# Designing a minibinder for cytochrome c oxidase assembly factor 6

The target is cytochrome c oxidase assembly factor 6 from Arthropoda.

Target sequence: MSFPDKEKRQKCWDSRDRYWECLDKSGDQIEKCVEVRTLYETTCPSQWVKHFDRKREYLKFKERINEGYEPLDEKKNTKS

Starting binder sequence: MSELEILQFLIEILKALEEFIEALDEFDDDPDDEDEDELIEDVVDFANDARGQSREPEVRRAYRRVMRAVRRFRRRRRRRRQ

Co-folded model of the target and the binder:
């Protein structure tokens, strides 16, 4: 199996970002993001989808332990 | 989250990173494709960040497994680029 070339990798990352954006807008309502999820799954290698799904879980975990509560602009405040 | 829940989550994250690196090793790599280094660097950064969330020995052991897989992948890649 061939490693994805640069164009395929960029399309994969873009599809992941569209899926993540859909989840952010819907409050993680997966059933509202089926089309973008399907594109993401068909655009990226399956192992990469699993990896990026775990990364999102980790990023959500970090948001929770950093906040304890929800500051209004926390997402904008992560320019580090 | 309790300290136990945090511990188990970090271990699962690091185990998933180890599995991901091993899955990358299954590709028949293009020898002149240097962008793999970017992906591996992101994995290393991810693993370092997860390790930094806990000082528990189980987290360090899982982190070391990730780094062993990373070193194995980089070693095999060097052989391909001769």
């Amino acid at each position: 199996m061939s490693f994805p070339d640069k164009e395929k990798r960029q399309k994969c990352w873009d599809s992941r970002d569209r899926y993540w954006e859909c989840l952010d807008k819907s409050g993680d309502q997966i059933e509202k993001c089926v089309e973008v999820r399907t594109l993401y799954e068909t655009t990226c290698p399956s192992q990469w989808v699993k990896h990026f799904d775990r990364k999102r879980e980790y990023l959500k975990f970090k948001e929770r332990i950093n906040e304890g509560y929800e500051p209004l602009d926390e997402k904008k405040n992560t320019k580090s | 989250m309790s300290e136990l829940e945090i511990l188990q989550f970090l271990i699962e994250i690091l185990k998933a990173l180890e599995e991901f690196i091993e899955a990358l090793d299954e590709f028949d790599d293009d020898p002149d494709d240097e962008d793999e280094d970017e992906l591996i660097e992101d994995v290393v950064d991810f693993a370092n960040d997860a390790r930094g969330q806990s000082r528990e020995p189980e987290v360090r052991r899982a982190y070391r497994r990730v780094m062993r897989a990373v070193r194995r992948f980089r070693r095999r890649r060097r052989r391909r680029r001769q």

All structures and outcomes here are computed predictions about the binding interface, not measurements.

1. Is I13N predicted to be a gain-of-affinity replacement? Yes, modelled affinity improves on the starting design. In the binder's first helix, I13 packs against target R54 and Y58, which the polar asparagine only grazes. The benefit may be indirect: binder L24 trades target W48 for F3, while binder F27 and D29 reach target R9, the aspartate through a salt bridge. I13N is carried forward.

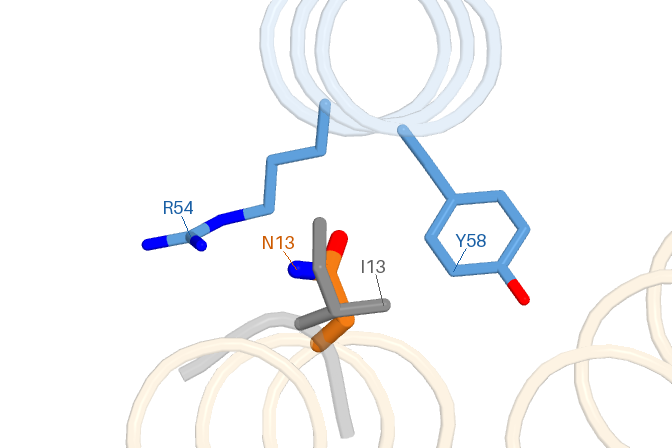
I13N beside target R54 and Y58, with the old side chain gray, the new one orange and target residues blue. These views use one predicted model apiece and draw its polar contacts as dashes; the discussion ignores those that don't recur across predictions.

2. In what direction, if any, would P31V move predicted binding? Sharply downward from the best design so far. The binder's loop proline has no lasting target contact, and valine merely brushes target W48. The contacts gained in round 1 disappear, perhaps because proline's rigid ring helps shape the loop. P31 stays.

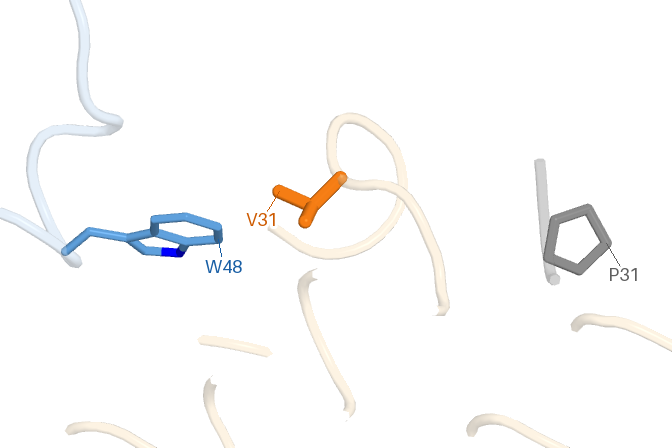
P31V near target W48, with the old binder laid onto the new pose.

3. Would L39M strengthen the binder's modelled grip? No, it weakens it greatly. L39, in the second helix, rests on target W48. The longer methionine also reaches target W13 and F52, but the binder shifts and gives up the gains of round 1. Compact, branched leucine may fit these aromatic rings better, and it is retained.

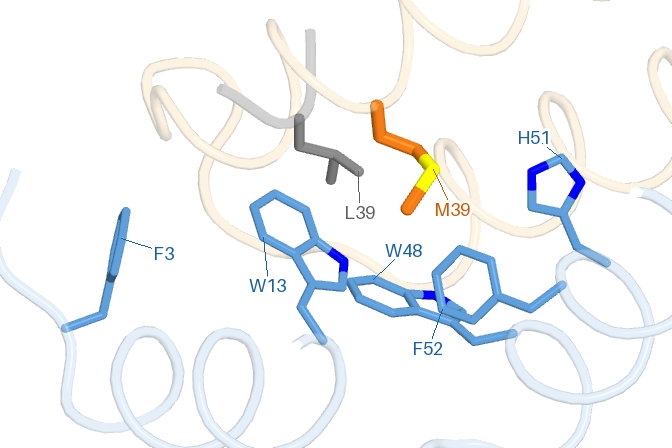
L39M among target F3, W13, W48, H51 and F52.

4. Does the Q53R and S54F variant gain or lose predicted affinity? It loses affinity. Q53, in the second helix, skims target Y58, F61, K62 and I65, whereas arginine hydrogen-bonds to target N66. Neither serine nor phenylalanine at loop position 54 holds a target contact, and binder L24 leaves target F3. This round alone cannot assign the blame, and the pair is dropped.

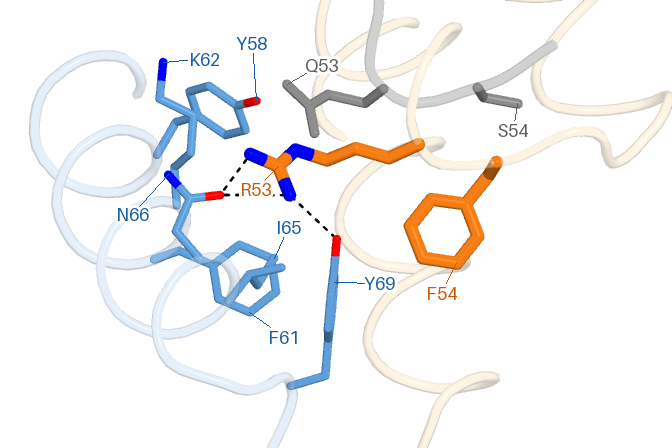
Q53R and S54F with target Y58, F61, K62, I65, N66 and Y69.

5. Do D32N and Q53R together raise computed affinity? Yes, it improves. Loop position 32 makes no regular contact with either side chain. R53 now hydrogen-bonds to target Y58 and packs on F61, despite lying near the like charge of K62. Arginine's reach may help, as may removing a charge from the acidic loop, but the effects cannot be separated. Both replacements join the best design so far.

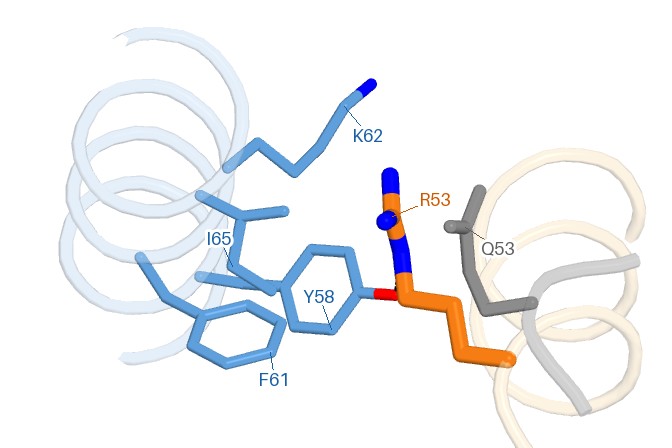
Q53R beside target Y58, F61, K62 and I65.

6. Which way, if any, would F9Y and F27Y move predicted binding? It stays about where it is. In the first helix, Y9 keeps phenylalanine's packing on target E57, Y58 and F61 and adds hydrogen bonds to the backbone of E57 and Y58. In the loop, the lightly touching F27 becomes a tyrosine that packs along target M1 through P4 and hydrogen-bonds to W48. Lost packing by binder A50 and R53 may offset these additions. Neither replacement is adopted in this round.

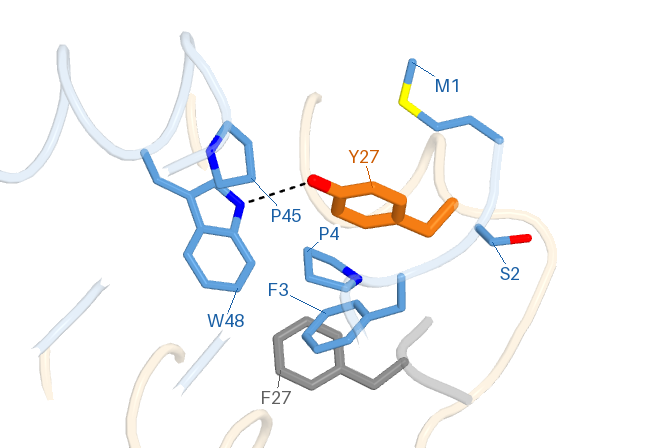
F27Y with target M1, S2, F3, P4, P45 and W48, the old binder laid onto the new pose.

7. Would S54F alone tighten the modelled grip? No, it loosens it considerably. Neither side chain engages the target, yet the binder moves, and its D35 loses a salt bridge to target K6. A bulky ring may disturb the binder's own loop, which would also make S54F the likelier culprit in round 4. S54 stays.

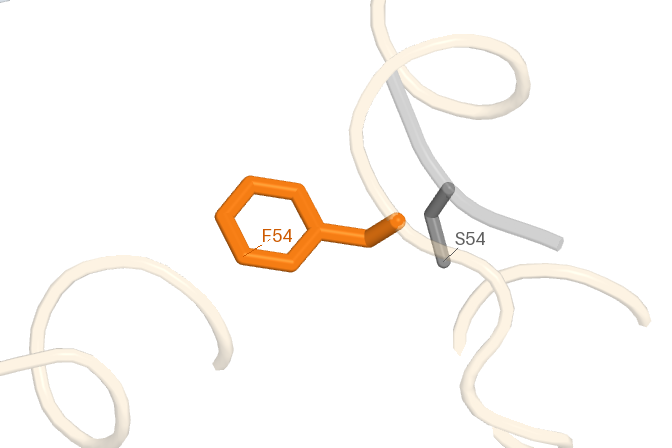
S54F, with no target residue close enough to be drawn.

8. Does the D33F and A50V variant gain or lose affinity in the prediction? It loses affinity. Loop residue D33 forms salt bridges with target K6 and R9, which phenylalanine exchanges for packing on F3. In the second helix, V50 still packs on target Y58 but lacks alanine's backbone hydrogen bond to it. Binder D35 also loses target K6. Weaker charge pairing is a plausible cause, though either replacement could contribute, and both are discarded.

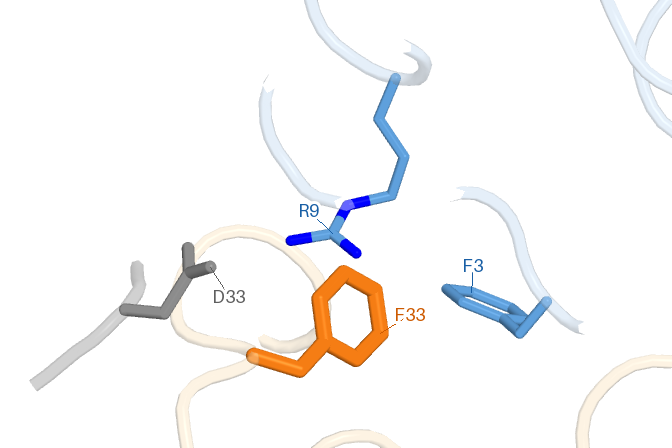
D33F near target F3 and R9, with the old binder laid onto the new pose.

9. Are F20Y and F27D expected to improve affinity? No, they reduce it greatly. F20, in the first helix, lies against target Q47, W48 and H51. Tyrosine hydrogen-bonds to the Q47 backbone and packs on K50 and H51, leaving W48. D27 only grazes target M1 and Q47. The binder shifts, and its D35 loses contacts with target K6 and R9. Both changes add polarity near W48, which probably prefers hydrophobic cover. Neither is kept.

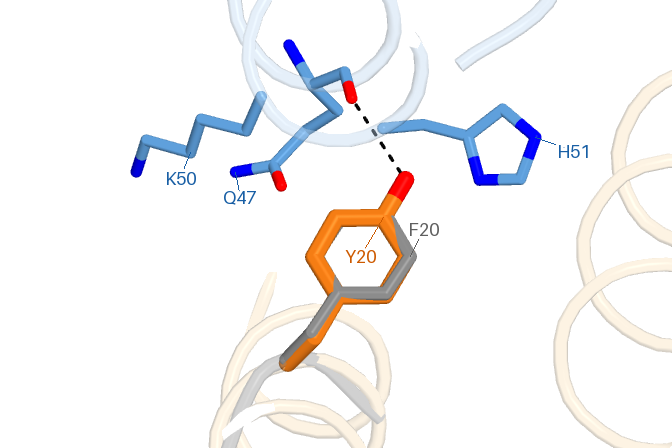
F20Y with target Q47, K50 and H51, the old binder laid onto the new pose.

10. In what direction, if any, would I6L and E38A move computed binding? It essentially stays put. Leucine packs on target F61 from the first helix just as the similarly hydrophobic isoleucine does. Position 38, in the second helix, has no persistent contact before or after. The best design so far is unchanged.

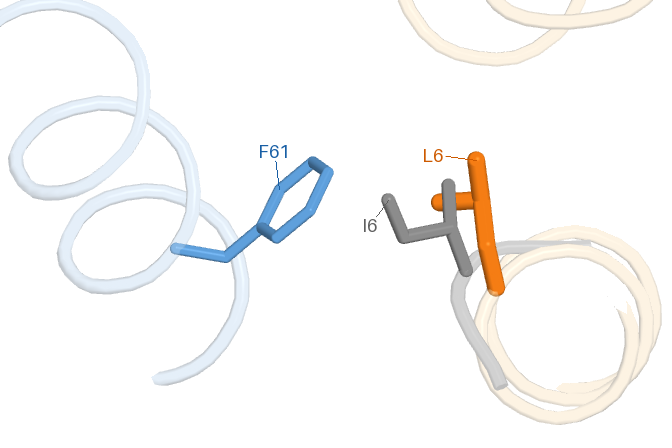
I6L beside target F61.

11. Would F20Y and L24M strengthen the predicted hold on the target? No, they weaken it severely. Y20 packs on target W48 and H51 but no longer on Q47. One helical turn along, L24 packs on target W48, which flexible methionine hardly reaches. F20Y has now featured in two large losses, suggesting that its hydroxyl fits poorly, although it is never tested alone. F20 and L24 remain.

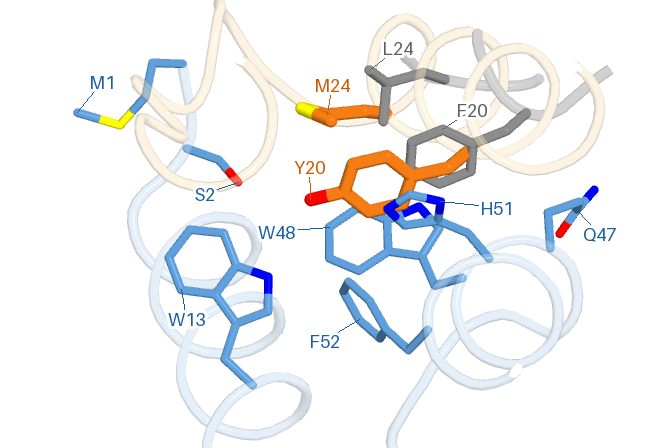
F20Y and L24M with target M1, S2, W13, Q47, W48, H51 and F52.

12. Does the E19K and A50G variant gain or lose modelled affinity? It loses a great deal. E19, in the first helix, lightly touches target K50, while lysine, sharing that residue's charge, makes no stable contact. G50 keeps the backbone hydrogen bond to target Y58 but has no methyl group to pack against it. The binder shifts, breaking salt bridges from its D35 and D49 to target K6 and K62. Charge repulsion and a floppier helix could both contribute. The pair is dropped.

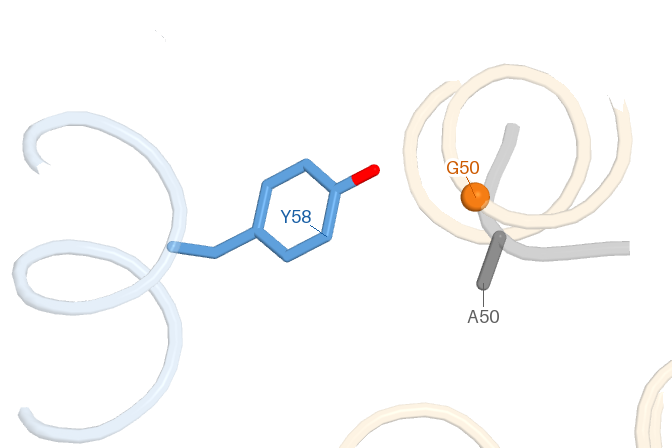
A50G beside target Y58.

13. Are N13Q and A23E predicted to be gain-of-affinity replacements? No, affinity falls steeply. Both sit in the first helix. Like asparagine, Q13 only skims target R54 and Y58, now also brushing E57. E23, like alanine, scarcely touches target Q47. The binder is displaced, and its D35 and D49 lose contacts with target K6 and K62. The faint local contacts do not explain so large a loss. N13 and A23 stay.

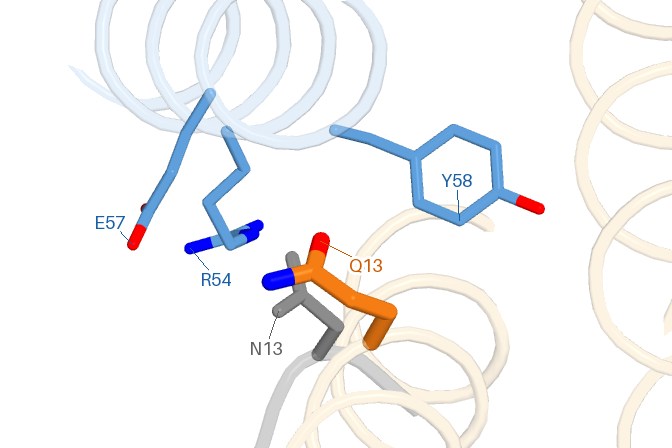
N13Q with target R54, E57 and Y58.

14. Where would A23E and F27E take predicted binding? Downward. E23 packs on target Q47, but E27 gives up phenylalanine's light contacts with target S2, F3, R9 and W48. Binder R53 also loses its hydrogen bond to target Y58. Together with round 9, this hints that an acid at position 27 is a poor partner for the nearby aromatic rings, though A23E may share the blame. Neither is retained.

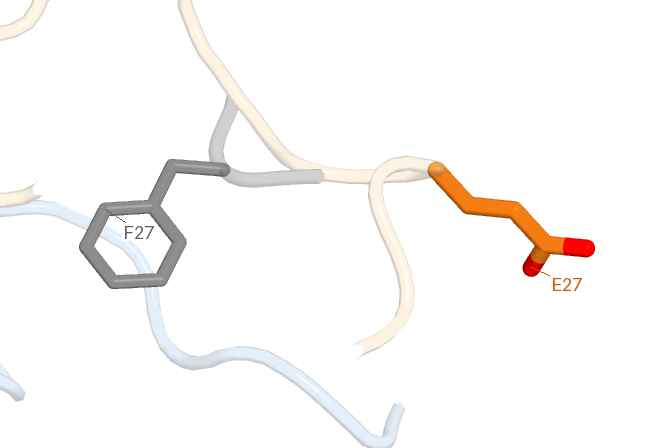
F27E, with the old binder laid onto the new pose and no target residue close enough to be drawn.

15. Would L39Y give the binder a firmer modelled grip? No, a much weaker one. Tyrosine abandons leucine's partner, target W48, for H51, K55 and Y58. The binder repositions, separating its F9 from target F61 and its D35 from target K6. As with methionine, a longer side chain seems to disturb the fit. L39 stays.

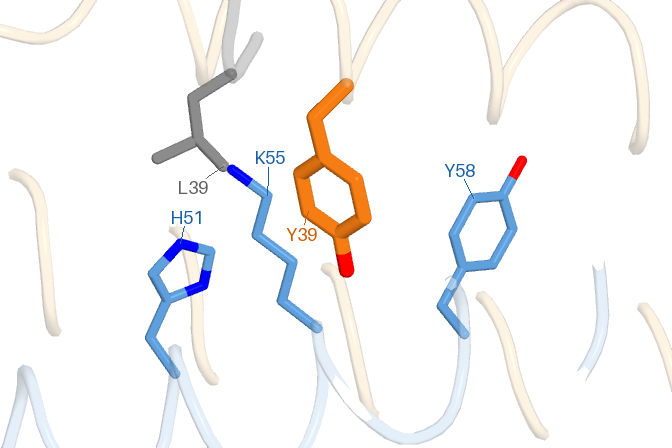
L39Y with target H51, K55 and Y58.

16. Does the F27Y and F46I variant gain or lose predicted affinity? It gains affinity. Y27 again turns a glancing contact into packing on target M1 through P4 and a hydrogen bond to W48. In the second helix, the smaller I46 preserves phenylalanine's packing on target K55 and Y58. Binder E19 gains a salt bridge to target K50, while binder D49 loses one to K62. Because F27Y with F9Y is neutral in round 6, tyrosine cannot take sole credit. Both replacements are carried forward.

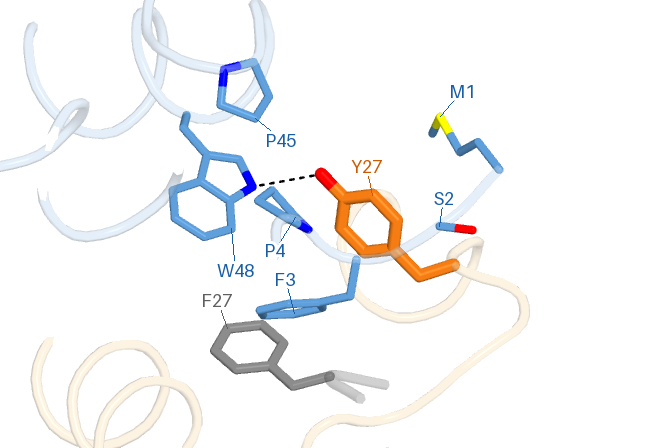
F27Y with target M1, S2, F3, P4, P45 and W48, the old binder laid onto the new pose.

The best design overall carries I13N, F27Y, D32N, F46I and Q53R. It is predicted to bind far better than the starting design, with a confidently modelled interface.

Final binder sequence: MSELEILQFLIENLKALEEFIEALDEYDDDPNDEDEDELIEDVVDIANDARGRSREPEVRRAYRRVMRAVRRFRRRRRRRRQ

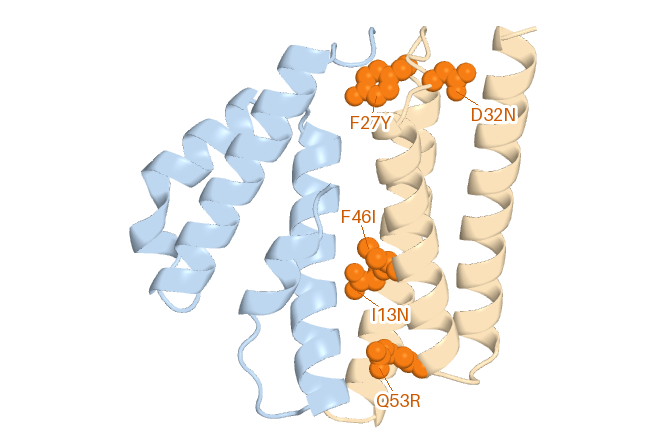
The final complex, with the target pale blue, the binder pale orange and side chains that differ from the start as orange spheres.

The predictions favor hydrophobic cover for the target's aromatic patches. Around target W48, that means binder F20, L24 and L39, with Y27 adding a hydrogen bond and packing on the target's N-terminus. Around target Y58 and F61, it means binder F9, L10, I46, a small A50 and isoleucine or leucine at position 6, flanked by polar N13 and long R53.

They also favor acids facing the target's basic residues: binder D33 and D35 at target R9, D35 also at K6, E19 at K50 and D42 at K55. Binder D35 loses contact with target K6 in many of the designs predicted to bind worse.

The clearest changes to avoid, each modelled alone, are methionine or tyrosine at binder position 39, valine at 31 and phenylalanine at 54, even though the original residues at 31 and 54 have no lasting target contact when tested. On the weaker evidence of paired replacements, the predictions also disfavor tyrosine at 20, acids at 23 or 27, and replacing E19, D33 or A50.